The target is a helix-turn-helix domain-containing protein from Pseudomonas, and the sequence used here may be just one domain of it.

Target sequence: MSKLVRLTHACLSEIITLSPPYNPLEKLSTREVEVLKWVADGKTGEVIGKVLCVTERTVTHHTVNIMQKLNATNKTAAAVKAALLGII

The binder is a nanobody of 123 residues, numbered sequentially along the chain rather than by an antibody scheme.

Starting design: QVQLVESGGGLVQAGGSLRLSCAASGFTVSDNFMGWYRQAPGKEREFVAAISEGDGDTYYADSVKGRFTISRDNAKNTVYLQMNSLKPEDTAVYYCAVKGLEEEGYDDGDSYWGQGTQVTVSS

The site on the target combines helical residues (Trp38, Asp41, Glu46, Val47, Lys50 and Val51) with loop residues (Lys43, Cys53, Val54 and Thr55). All structures and outcomes here are computational predictions that have not been tested by experiment.

At the start, the nanobody's framework covers much of the site's nonpolar surface: Phe47 lies against target Trp38 and Val51, and Trp113 against target Cys53. Framework Tyr37 contacts target Val51 and Cys53 and hydrogen-bonds to the backbone of Lys50 and Val51. The binder's CDR loops gather mainly around target Lys50.

## Trial 1

Substituting Glu53 to Gly in CDR2 and Asp107 to Tyr in CDR3 is predicted to destabilize the complex. In the starting design, binder Glu53 forms a salt bridge with target Lys50, and binder Asp107 rests against target Thr55. The variant cannot be placed with confidence, so its contacts are unknown. Glycine has no charge to offer the lysine, a plausible cost, though the bulky tyrosine may also contribute.

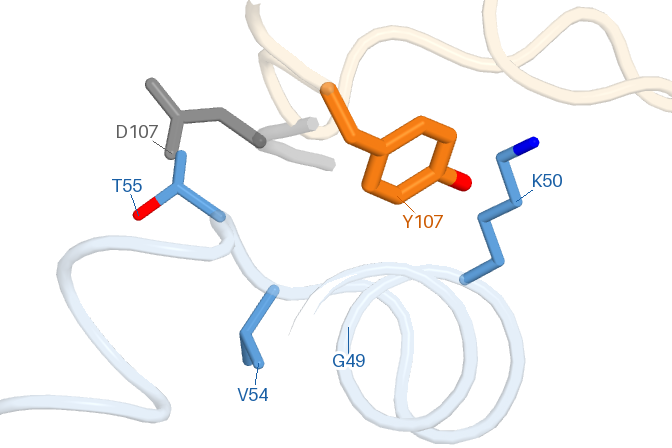
Asp107 to Tyr, overlaid on the earlier pose near target Gly49, Lys50, Val54 and Thr55, with the old side chain gray, the new one orange and target residues blue. In every panel, a dashed line is a polar contact in that particular model; the description keeps to bonds found in a majority of the models.

## Trial 2

With Phe33 to Glu in CDR1 and Lys99 to Phe in CDR3, predicted binding is greatly reduced. Both original side chains lie against target Lys50, and no reliable pose emerges without them. Glutamate might seem a natural partner for lysine, but much of a lysine side chain is hydrocarbon, which an aromatic ring covers well. Losing that cover may matter, as may crowding at binder position 99.

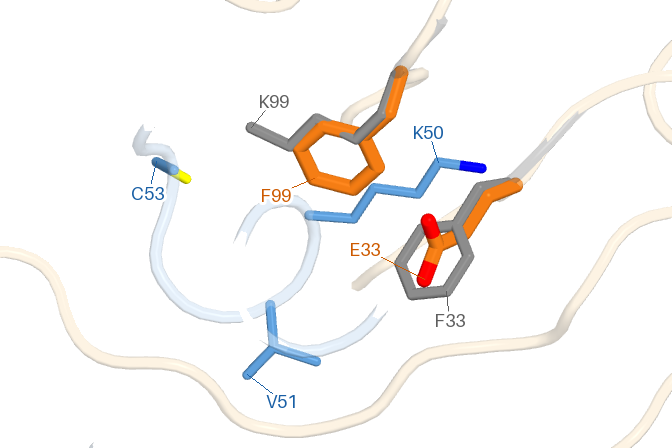
Phe33 to Glu and Lys99 to Phe, overlaid on the earlier pose beside target Lys50, Val51 and Cys53.

## Trial 3

Phe33 to Met, Tyr59 to Arg in CDR2 and Asp108 to Tyr in CDR3 together give a much poorer predicted binder. Binder Tyr59 originally contacts target Lys43 and Val47, while Asp108 only grazes target Cys53. The variant's placement is uncertain. Two interface rings give way to flexible chains, and the arginine could bring positive charge close to target Lys43, but these effects cannot be separated.

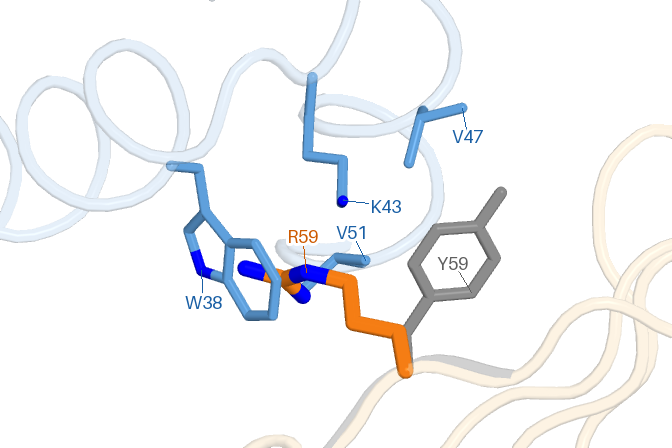
Tyr59 to Arg, superimposed on the earlier pose with target Trp38, Lys43, Val47 and Val51.

## Trial 4

The pairing of Tyr59 to Gly with Asp108 to His is predicted to destabilize the complex severely. Again there is no dependable pose. Glycine removes the side chain that covers target Lys43 and Val47. This seems a likelier cause than the change at binder position 108, on the fringe of the interface, although neither is tested alone.

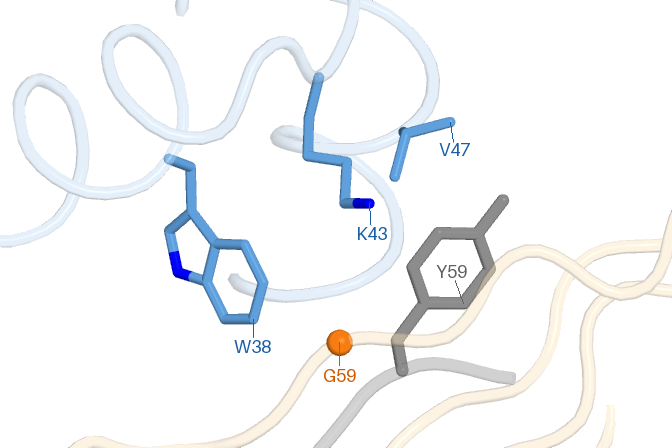
Tyr59 to Gly, shown with target Trp38, Lys43 and Val47.

## Trial 5

Predicted binding is sharply reduced by Phe33 to Thr with Asp108 to Ala. The modelled binder no longer settles convincingly on the target. Threonine is short and partly polar, so it probably cannot replace the ring's contact with target Lys50. The alanine removes a charge near target Cys53, with unknown effect.

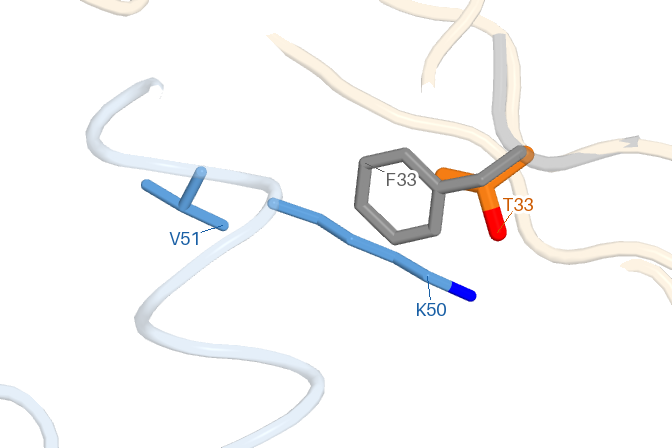
Phe33 to Thr, overlaid on the earlier pose next to target Lys50 and Val51.

## Trial 6

A variant carrying Phe33 to Leu and, in CDR3, Gly105 to Ala is a far poorer predicted binder. Its pose is unresolved. Binder Gly105 has no lasting target contact, so suspicion falls on the loss of the ring against target Lys50. Leucine is nonpolar too, which suggests that shape matters here, though alanine could also restrict the CDR3 backbone. The starting design remains the best design so far.

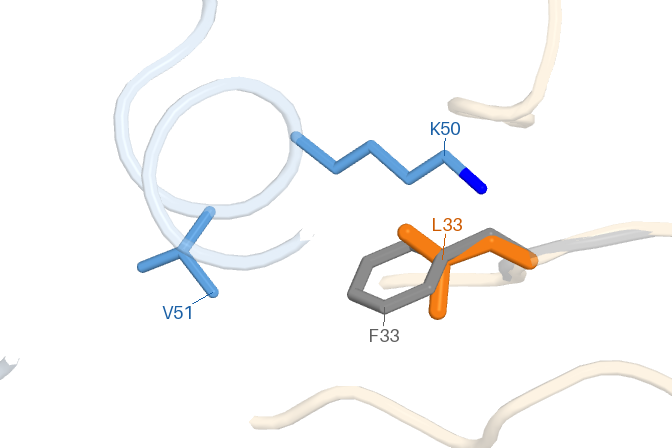
Phe33 to Leu, superimposed on the earlier pose beside target Lys50 and Val51.

## Trial 7

Tyr59 to His, Lys99 to His and Gly105 to Ser are together predicted to stabilize the complex. Binder His59 keeps the tyrosine's contact with target Val47 and now hydrogen-bonds to target Lys43. Binder His99 still lies against target Lys50, adds a hydrogen bond to its backbone and reaches target Cys53. Ser105 stays off the target.

Histidine offers a compact ring with hydrogen-bonding nitrogens, which seems to suit both spots, though the credit cannot be divided. The gain comes despite binder Glu53 now sitting near the like-charged target Glu46. All three substitutions are carried forward.

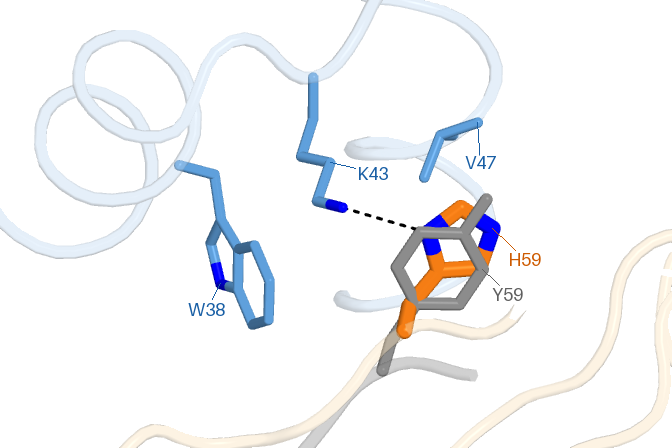
Tyr59 to His, shown with target Trp38, Lys43 and Val47.

## Trial 8

After Ser105 to Asp and Tyr106 to Leu in CDR3, predicted binding is essentially unchanged. Binder Tyr106 touches target Lys50 in the starting design, but no longer does so consistently in the best design so far. Neither new side chain engages the target either, which probably explains the tolerance. The substitutions are not kept.

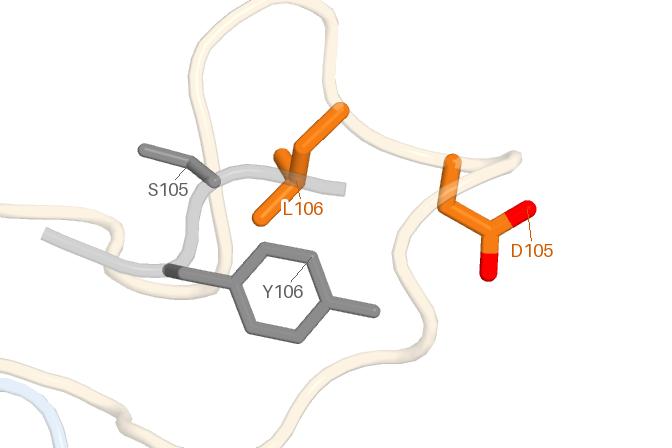
Tyr106 to Leu and Ser105 to Asp, with the old binder overlaid on the new pose and no target residue near enough to draw.

## Trial 9

Thr58 to Tyr in CDR2, His59 to Gln and His99 to Asp make a much poorer predicted binder. Binder Thr58 only brushes target Lys43, whereas the histidines supply hydrogen bonds and packing at target Lys43, Val47 and Lys50. No trustworthy pose remains. Glutamine can hydrogen-bond but lacks a ring, and aspartate normally has no hydrogen to donate to a backbone carbonyl, so either could contribute.

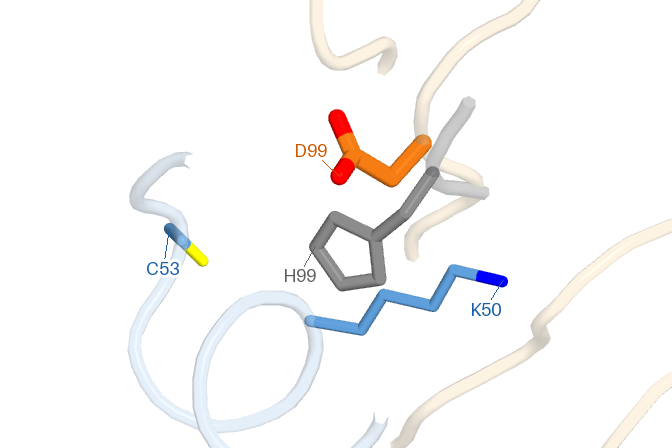
His99 to Asp, overlaid on the earlier pose near target Lys50 and Cys53.

## Trial 10

Predicted binding is reduced when Phe33 to Trp is combined with Ser105 to Leu and Gly109 to Phe in CDR3. Binder Phe33 by now contacts target Val47 and Lys50; tryptophan keeps Lys50 but trades Val47 for Val51. Binder Phe109 lies against target Cys53 and Val54, where glycine only skims Cys53, and Leu105 makes no stable contact. The larger ring at position 33 may fit less well, or CDR3 may miss its flexible glycine.

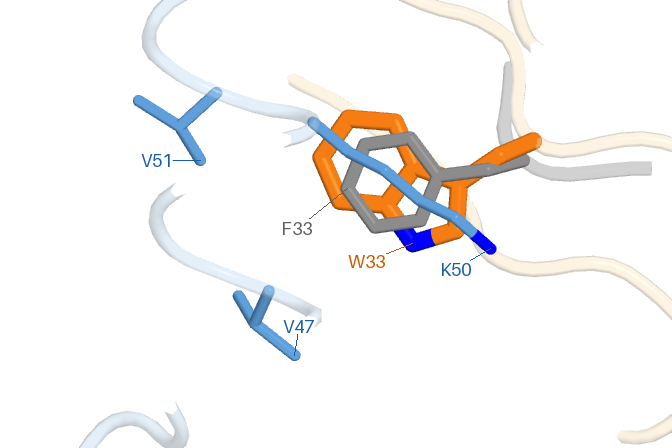
Phe33 to Trp, shown with target Val47, Lys50 and Val51.

## Trial 11

Two CDR3 substitutions, Glu103 to Arg and Ser111 to Ala, yield a better predicted binder. Position 103 is away from the target before and after, and the alanine gives up serine's faint contact with target Cys53. Elsewhere, binder His59 now packs against target Lys43 as well as hydrogen-bonding to it. The effect may be indirect, perhaps through the shape or charge of the acidic CDR3. Both substitutions join the best design so far.

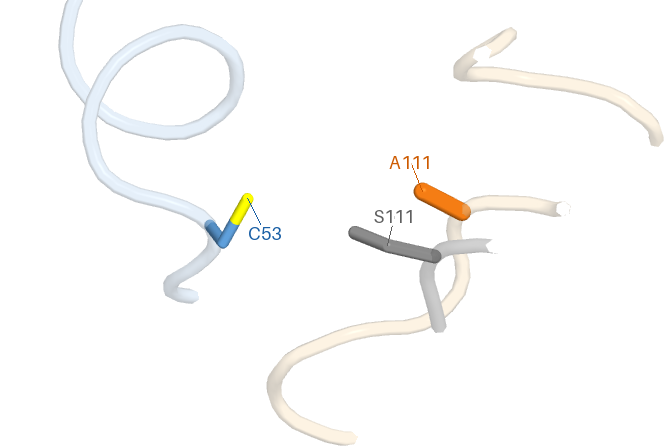
Ser111 to Ala, shown beside target Cys53.

## Trial 12

With Glu102 to Pro and Asp110 to Asn, both in CDR3, predicted binding is improved. Neither position touches the target consistently in either version, so contacts do not explain the result. Proline could stiffen the loop, and removing two negative charges could ease repulsion within it. Both substitutions are retained.

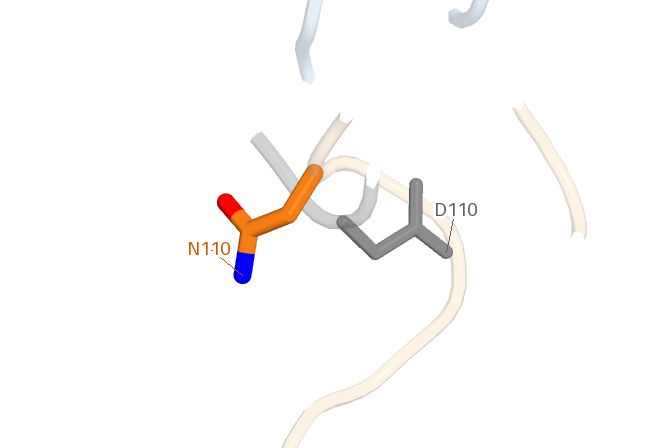
Asp110 to Asn, with no target residue close enough to appear.

## Trial 13

Phe33 to Gly with Glu53 to Gln is predicted to destabilize the complex greatly. The variant has no well-defined pose. Glutamine would relieve the repulsion between binder Glu53 and target Glu46, but it forfeits the salt bridge to target Lys50. Glycine meanwhile removes the ring covering target Val47 and Lys50, so the lysine probably loses both kinds of partner at once.

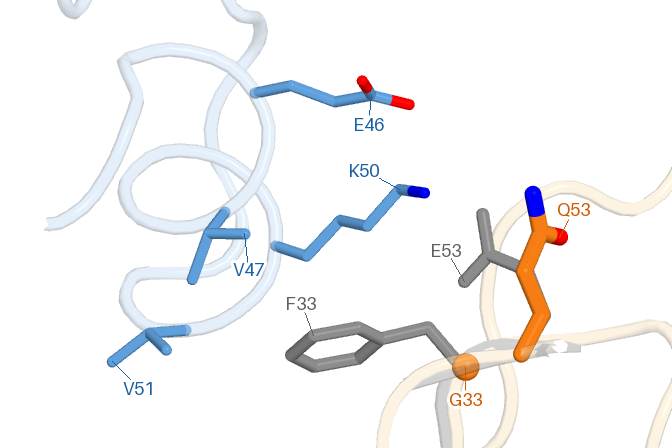
Phe33 to Gly and Glu53 to Gln, overlaid on the earlier pose with target Glu46, Val47, Lys50 and Val51.

## Trial 14

Returning His59 to Tyr while changing His99 to Arg gives a poorer predicted binder. The tyrosine contacts target Trp38, Lys43 and Val47 but lacks the hydrogen bond to Lys43. The arginine lies against target Lys50 and Cys53, and its backbone hydrogen bond goes to target Gly49 instead of Lys50.

Binder Phe33 gains contact with target Val51, and binder Glu53 is no longer close to target Glu46. However, a salt bridge that the best design so far makes between framework Lys65 and target Asp41 disappears. The lost polar interactions appear to outweigh the extra packing.

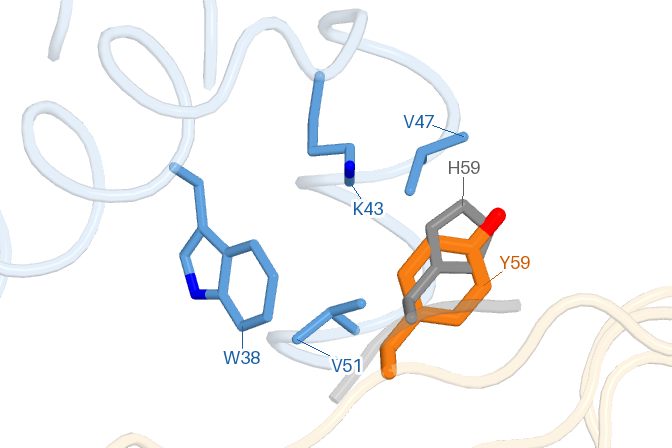
His59 to Tyr, shown with target Trp38, Lys43, Val47 and Val51.

## Trial 15

Phe33 to Ile plus Gly109 to Lys is predicted to destabilize the complex. The binder adopts a different pose, in which Ile33 meets target Trp38, Lys43 and Val51 rather than Val47 and Lys50. Binder Lys109 loses glycine's light contacts with target Cys53, Val54 and Thr55. The shift suggests that Phe33 helps set the binder's orientation, though the lysine may share responsibility.

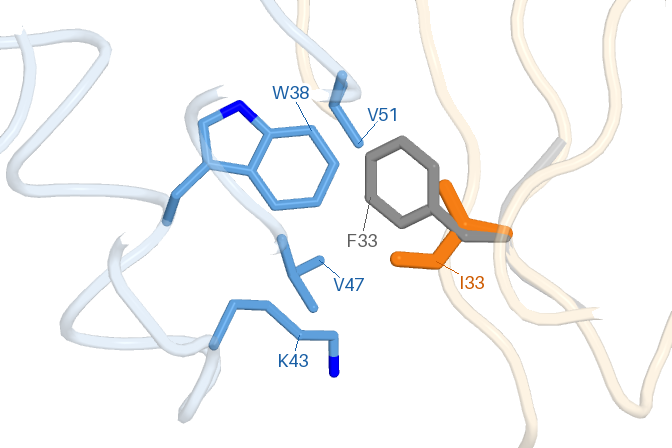
Phe33 to Ile, with the old binder overlaid on the new pose near target Trp38, Lys43, Val47 and Val51.

## Trial 16

Thr58 to Arg and Gly109 to Arg leave predicted binding about the same. Binder Arg58 just grazes target Lys43, as threonine does, and binder Arg109 rests on target Val54. These edge positions seem to have room for long side chains without profiting from them. Neither substitution is adopted.

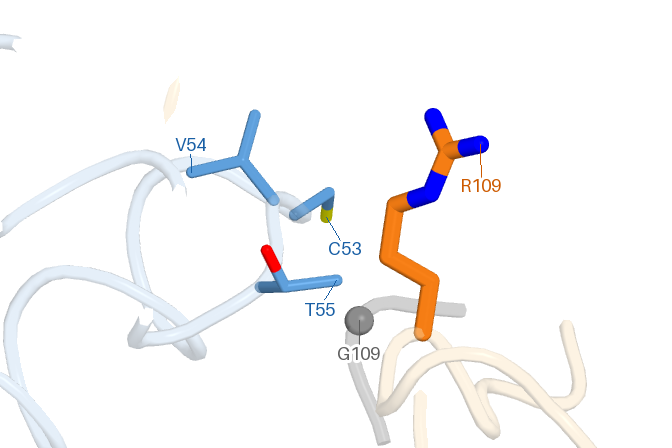
Gly109 to Arg, shown with target Cys53, Val54 and Thr55.

## Trial 17

Under Phe33 to Lys, His59 to Tyr and Gly109 to Tyr, predicted binding is drastically reduced. No credible pose is found. Tyrosine at binder position 59 and an aromatic ring at 109 have each been compatible with a pose in other variants. That points tentatively to binder Lys33, which replaces a ring with a positive charge beside target Lys50.

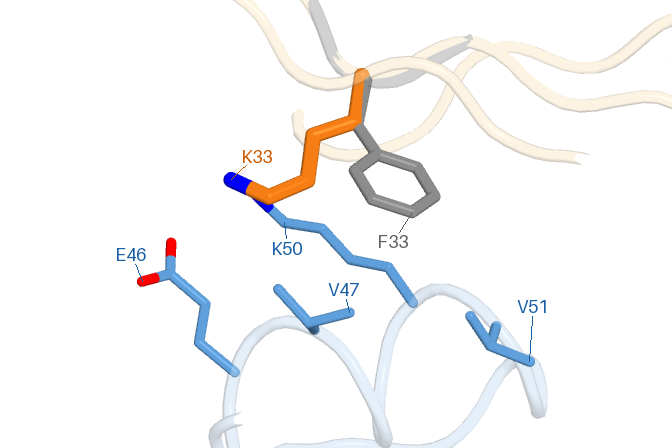
Phe33 to Lys, superimposed on the earlier pose with target Glu46, Val47, Lys50 and Val51.

## The final design

The best design overall comes from trial 12. It carries Tyr59 to His, Lys99 to His, Glu102 to Pro, Glu103 to Arg, Gly105 to Ser, Asp110 to Asn and Ser111 to Ala. It is a far better predicted binder than the starting design, with moderate confidence in the modelled interface.

Final sequence: QVQLVESGGGLVQAGGSLRLSCAASGFTVSDNFMGWYRQAPGKEREFVAAISEGDGDTHYADSVKGRFTISRDNAKNTVYLQMNSLKPEDTAVYYCAVHGLPRESYDDGNAYWGQGTQVTVSS

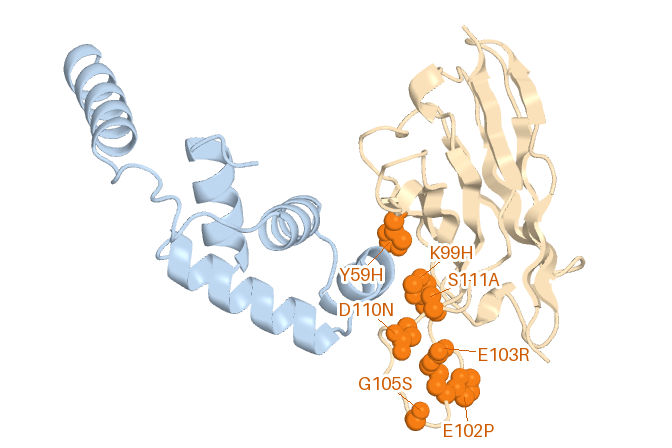
The whole final complex, with the target pale blue, the binder pale orange and side chains that differ from the start as orange spheres.

## What this target wants from a binder

The predictions favor surrounding target Lys50 with complementary partners: binder Phe33 against its side chain, Glu53 for its charge, and His99 and Tyr37 for its backbone. At binder position 59 they favor histidine, which covers target Val47 and hydrogen-bonds to target Lys43. The framework aromatics Tyr37, Phe47 and Trp113 cover target Trp38, Val51 and Cys53, and binder Lys65 pairs with target Asp41, although none of these framework positions is varied.

Every variant that replaces binder Phe33 or Glu53 is a poorer predicted binder, as is every one that replaces the histidines at 59 and 99. These substitutions always come with others, so the case for each residue rests on the pattern. The predictions argue most strongly against small or charged residues at 33 and against losing the ring at 59. Added bulk at the edge positions 58 and 109 brings no predicted gain. Away from the interface, they favor a less acidic CDR3 with proline at 102, for reasons the contacts leave open.